# A minibinder across two patches of a BlaI family regulator

The binder covers two mostly helical patches on a bacterial BlaI family transcriptional regulator. One, near the target's N terminus, mixes acidic and aliphatic side chains. The other, toward the C terminus, sets hydrophobic residues among charged ones.

Target sequence: MPEPRFTNRELDIMSVLWELGEATVAEVRDALGEDIAYTTVQTQLRLLELKGAVAHRKEGRQYVHRAKVAPEAAGKGLLDRILRRIYQDSPLKLMTHLVSDLDIPEDELRAMRDLLEERLRKQREE

Starting binder, 77 residues: SEELRRELERLIEGLPPEARAFFRKLIRLLLHAVRSGVISPEGAVDFLRDEVSMFLHFERLRRAIRKVRRRRSGGGR

All structures and binding effects here are computed, not measured. Each mutant is made from, and compared with, the working design, meaning the best so far. Swapped residues are always the binder's.

## Helix 2 and the following loop

His32→Ser/Phe55→His replaces a histidine that lies against target His97 and Asp101, hydrogen bonding to both, and a phenylalanine with no steady target contact. This mutant gains predicted affinity and becomes the working design. Ser32 keeps both hydrogen bonds, and His55 has no steady partner either. Binder Leu29 gains target Ile82, while binder Ser36 loses target His97. A smaller residue may let helix 2 settle differently, but neither swap can take sole credit.

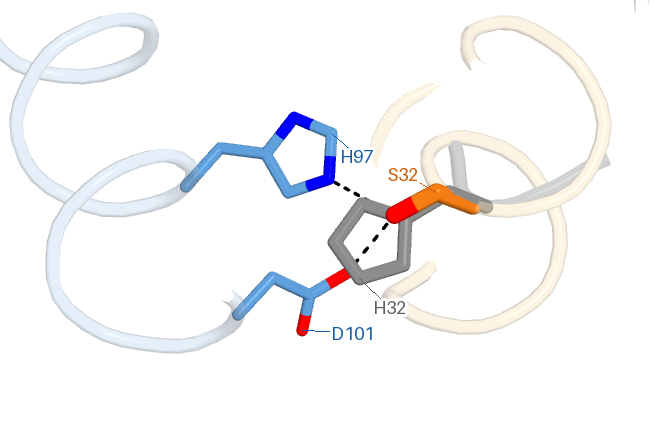
His32→Ser beside target His97 and Asp101, with the old side chain gray, the new one orange and target residues blue. Throughout, dashed lines are the polar contacts of just the one model drawn; the description keeps to bonds found in a majority of the models.

Val38→Tyr/Met54→Ile changes a loop valine touching target Ile86, Tyr87 and His97, and a helix 3 methionine against target Arg81. Predicted affinity goes up, and both swaps are carried forward. Tyr38 trades Ile86 for target Lys93, Ile54 retains Arg81, and binder Glu51 gains target Leu78. The ring plausibly covers this partly polar surface better than valine can.

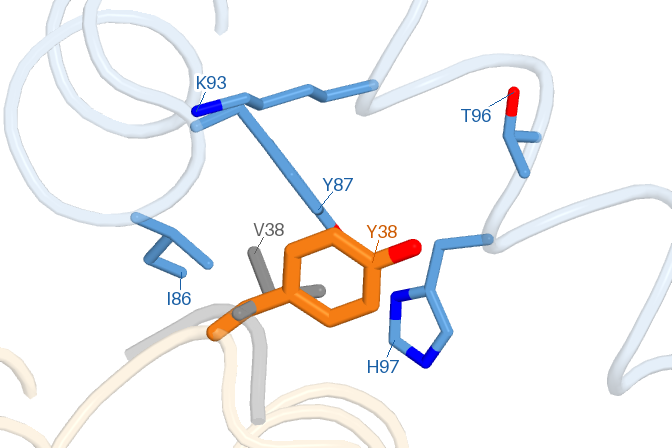
Val38→Tyr among target Ile86, Tyr87, Lys93 and His97.

## Along helix 3

Glu51→Asp/Arg60→Val shortens a glutamate that touches target Leu78 and pairs with Arg81, and replaces an arginine without a steady partner. The complex is predicted to form less readily. Asp51 keeps the salt bridge but misses Leu78, so reach may matter as well as charge, though valine's poor fit to helices could also contribute.

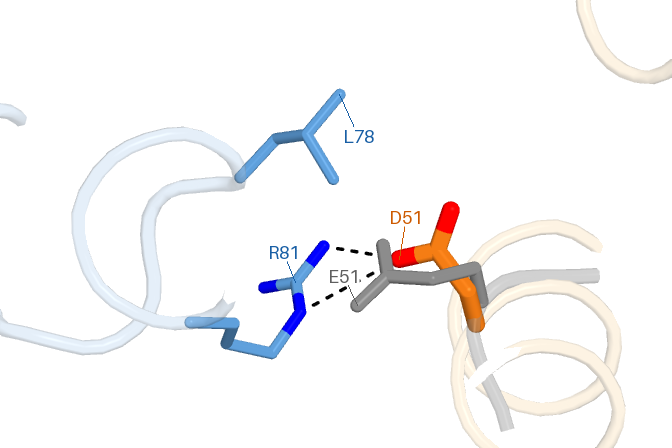
Glu51→Asp with target Leu78 and Arg81.

Leu30→Val/His57→Lys alters a helix 2 leucine against target Ile86 and a histidine that rests on target Asp12 and hydrogen bonds to it. The binder is expected to bind less avidly. Lys57 forms a salt bridge with Asp12, but Val30 only grazes Ile86 and helix 3 loses contacts elsewhere. The new charge pair apparently cannot repay the lost packing.

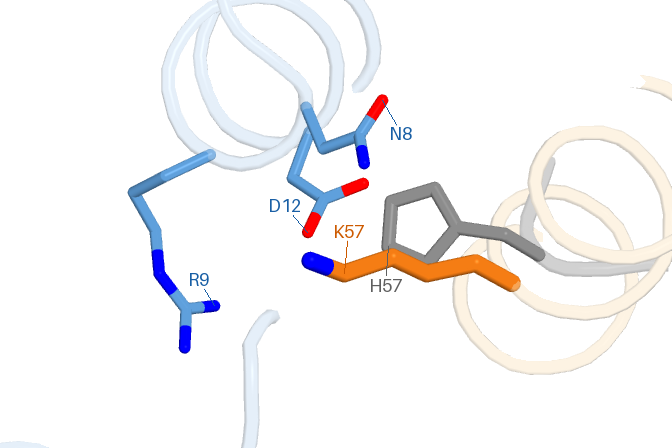
His57→Lys near target Asn8, Arg9 and Asp12.

Leu61→Tyr/Ala64→Val enlarges residues lying against target Asp12 and Ala31, respectively. Against the working design, the prediction is far worse. Neither new side chain holds a steady contact, and binder His57 loses its hydrogen bond to Asp12. This stretch probably sits too close to the target for the added bulk.

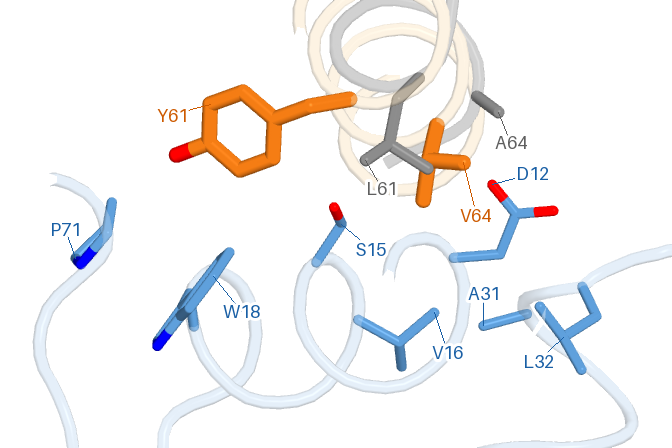
Leu61→Tyr/Ala64→Val with target residues including Asp12, Val16 and Ala31.

Arg35→Gln/Arg72→Lys changes two arginines. Arg35, on helix 2, pairs with target Asp101. Arg72 pairs with target Glu27, leans on Leu20 and hydrogen bonds to the backbone of Leu20 and Glu22. The modelled binder appears to bind about as tightly, and the working design stands. Gln35 loses Asp101, suggesting that this bridge is dispensable. Lys72 keeps the Glu27 bridge and the Glu22 bond, which may be enough.

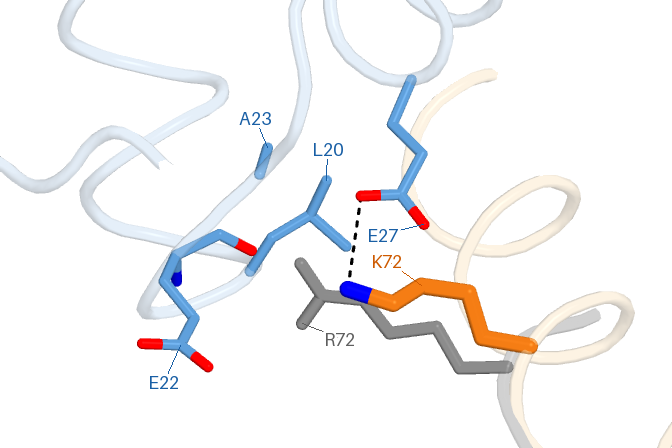
Arg72→Lys with target Leu20, Glu22 and Glu27.

Ile54→Gln/Arg60→Met replaces the isoleucine against target Arg81 and the arginine that has no steady target contact. This mutant loses predicted affinity. Gln54 merely brushes target Leu11 and Arg81, and Met60 finds no partner. A polar amide is probably a poorer companion for Arg81's aliphatic stem.

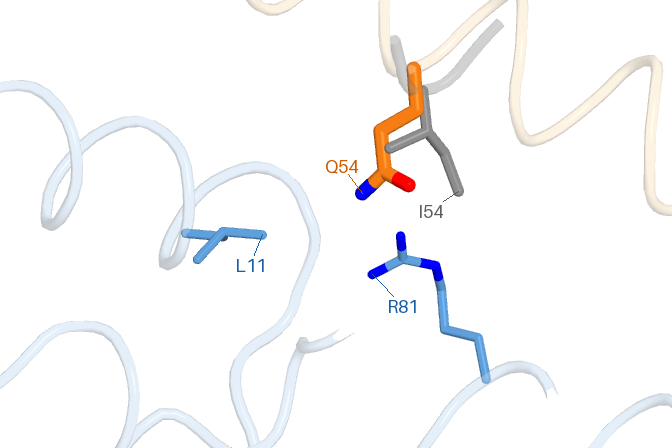
Ile54→Gln with target Leu11 and Arg81.

Ile65→Leu/Arg69→Phe changes an isoleucine nestled among target Val16, Glu19 and Leu20, and an arginine hydrogen bonded to the Glu19 backbone. Predicted affinity falls sharply. Leu65 trades Leu20 for target Ala31, while Phe69 reaches Leu20 but cannot make the hydrogen bond. Binder Ala64 and Val68 also lose contacts, suggesting that this end of the helix seats less well.

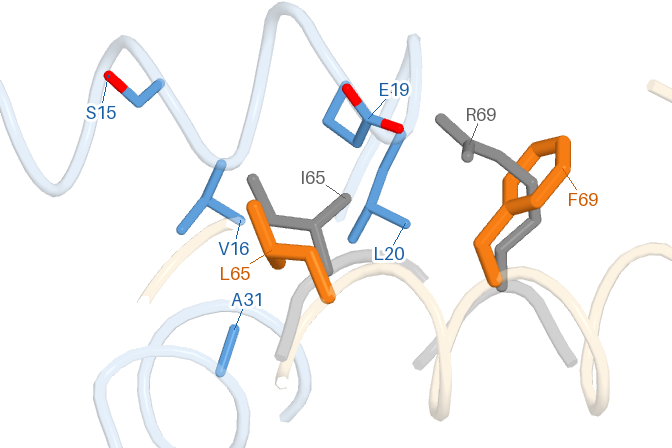
Ile65→Leu/Arg69→Phe with target Val16, Glu19, Leu20 and Ala31.

Ile54→Met/Phe58→Gln restores methionine where isoleucine meets target Arg81, and removes a ring touching target Leu11. The complex is predicted to form about as readily, and neither swap is kept. Met54 holds Arg81, while Gln58 has no steady contact. The Leu11 contact seems to count for little, and either hydrophobic residue appears to serve at 54.

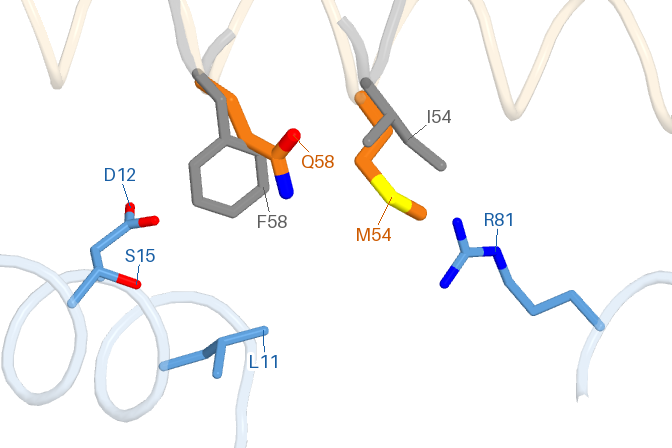
Ile54→Met/Phe58→Gln with target Leu11, Asp12, Ser15 and Arg81.

His57→Tyr/Arg72→Ile alters the histidine at target Asp12 and the arginine spanning target Leu20, Glu22 and Glu27. The binder is expected to bind far less avidly. Tyr57 keeps both kinds of contact with Asp12, but Ile72 loses all its partners, and binder Ile65 and Val68 let go of Leu20. Since lysine was tolerated at 72, losing a positively charged hydrogen bond donor is the likelier cause.

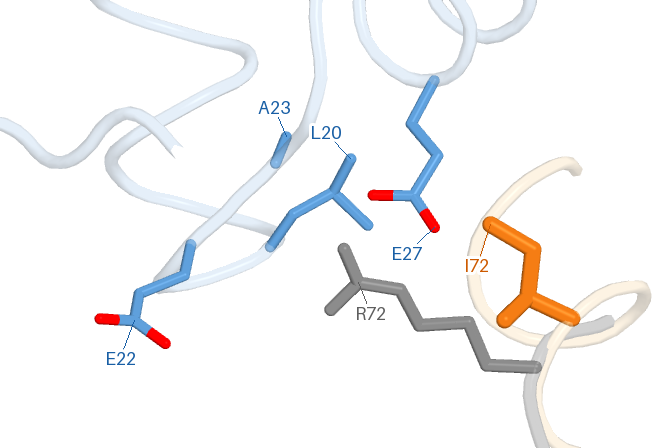
Arg72→Ile with target Leu20, Glu22 and Glu27.

## Facing the target's C-terminal helices

Leu26→Met/Phe47→Gly changes a leucine that skims target Ile82 and a ring lying across target Arg81, Ile82 and Arg85. The prediction is worse than for the working design. Met26 makes only slight contact with target Leu78, as does Gly47 with Arg85. Glycine removes a broad hydrophobic surface and may also loosen helix 3.

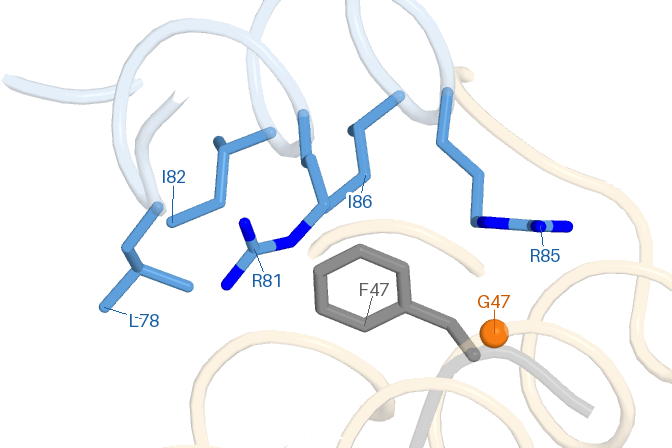
Phe47→Gly with target Leu78, Arg81, Ile82, Arg85 and Ile86.

Phe47→Leu/Glu51→Asp replaces that same ring and the glutamate at target Leu78 and Arg81. The modelled binder appears to bind less tightly. Leu47 touches target Arg85 and Ile86 but leaves Arg81 and Ile82, and Asp51 again keeps only its salt bridge. Aspartate was part of an earlier loss, so leucine's own cost is uncertain.

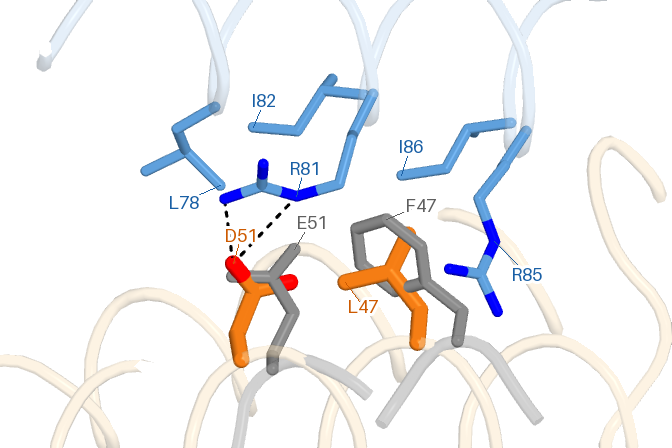
Phe47→Leu/Glu51→Asp with target Leu78, Arg81, Ile82, Arg85 and Ile86.

Phe22→Ser/Ser32→Thr changes a helix 2 ring against target Leu78 and the serine hydrogen bonded to target His97 and Asp101. This mutant roughly keeps its predicted affinity and is not adopted. Ser22 has no steady contact, and Thr32 hardly reaches either partner. The contacts do not explain why these losses cost so little.

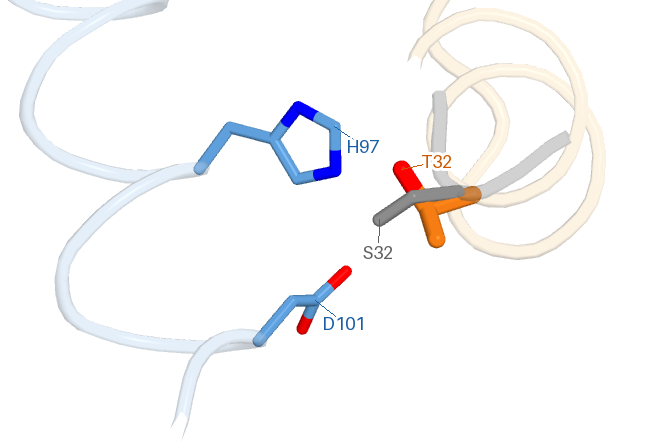
Ser32→Thr with target His97 and Asp101.

Phe22→His/Ile39→Leu alters the ring at target Leu78 and a loop isoleucine against target Ile86. Predicted affinity stays about the same, so the working design is unchanged. His22 only brushes Leu78, which binder Phe47 now reaches, and Leu39 keeps Ile86. Position 22 again looks permissive, and leucine seems an adequate hydrophobic substitute at 39.

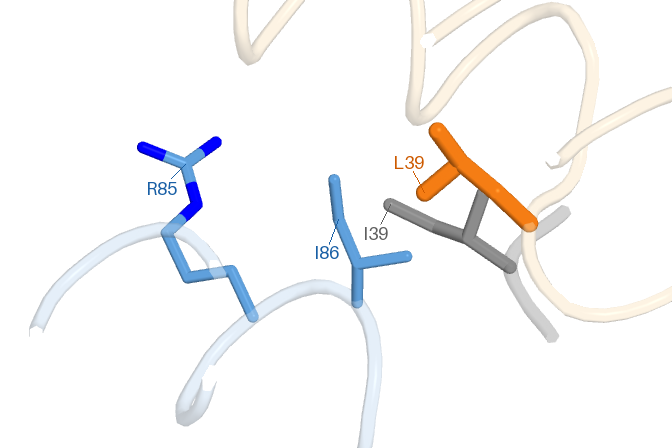
Ile39→Leu with target Arg85 and Ile86.

## The two ends of the interface

Phe58→His/Ile65→Phe changes the ring at target Leu11 and the isoleucine among target Val16, Glu19 and Leu20. The complex is predicted to form far less readily. His58 just grazes target Ser15. Phe65 keeps isoleucine's partners and adds target Ala31, while binder Arg72 stops leaning on Leu20. The contacts alone hardly explain so large a drop, but glutamine was tolerated at 58, so crowding at 65 is a reasonable suspicion.

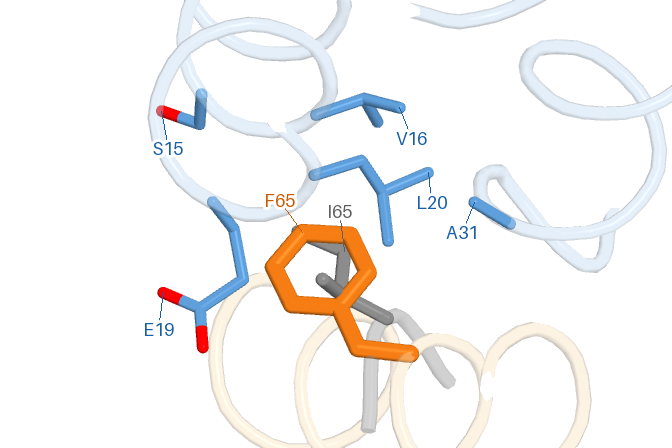
Ile65→Phe with target Val16, Glu19, Leu20 and Ala31.

Glu51→Asn/Val68→Met replaces the glutamate at target Leu78 and Arg81, and a valine surrounded by target Leu20, Glu27, Asp30 and Ala31. The binder is expected to bind much less avidly. Asn51 offers Arg81 only a hydrogen bond, and Met68 loses Glu27. Binder Arg71 also loses its salt bridge to Asp30, and binder Arg72 its hold on Leu20. The longer methionine may displace these arginines, compounding the lost charge at 51.

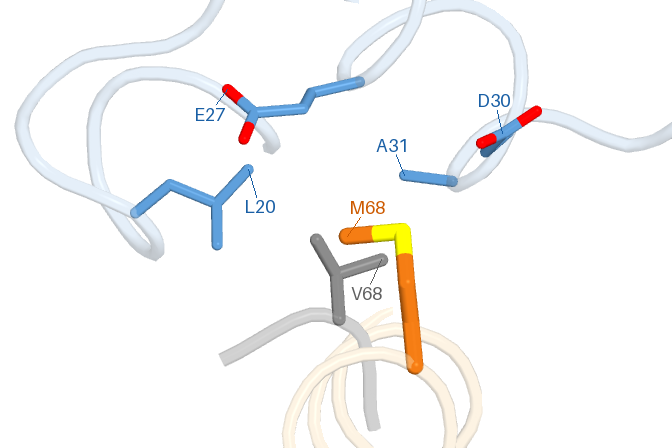
Val68→Met with target Leu20, Glu27, Asp30 and Ala31.

Ala33→Asn/Arg69→Gln changes a helix 2 alanine in faint contact with target Ile86 and His97, and the arginine bonded to target Glu19's backbone. Compared with the working design, the prediction is worse. Yet Asn33 lies against Ile86 and His97 and hydrogen bonds to target Tyr87 and His97, while Gln69 keeps the backbone bond and adds target Leu20. These gains do not explain the result. Burying an amide, or removing positive charge near an acidic patch, might be responsible.

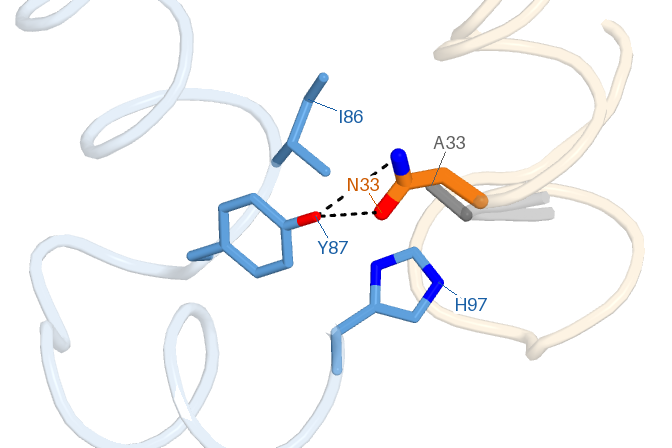
Ala33→Asn with target Ile86, Tyr87 and His97.

## The whole interface

The best design carries His32→Ser/Val38→Tyr/Met54→Ile/Phe55→His. It is predicted to bind far better than the starting binder, with a confidently modelled interface.

Final sequence: SEELRRELERLIEGLPPEARAFFRKLIRLLLSAVRSGYISPEGAVDFLRDEVSIHLHFERLRRAIRKVRRRRSGGGR

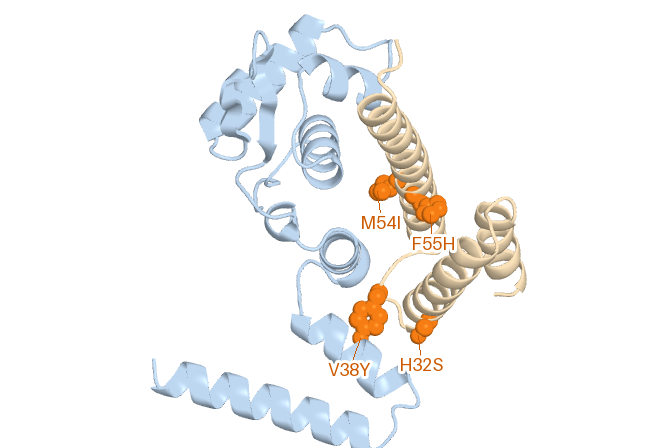
The final complex, with the target pale blue, the binder pale orange and the side chains that differ from the start as orange spheres.

Because the swaps came in pairs, preferences at single positions remain inferences. On the C-terminal patch, the predictions favor a binder with aromatic Phe47 across target Arg81, Ile82 and Arg85, a full-length glutamate at 51, and isoleucine or methionine at 54. Binder Ser32 and Tyr38, both beside target His97, each arrived with a predicted gain, while positions 22, 35, 39 and 58 tolerate the swaps tried.

On the acidic N-terminal patch, the predictions favor binder His57 at target Asp12, the closely fitted aliphatic row of binder Leu61, Ala64, Ile65 and Val68, arginine at 69, and arginine or lysine at 72 facing target Glu27. Above all, they argue against enlarging or reshaping that row, or making position 72 hydrophobic, since every large predicted loss includes one of those changes.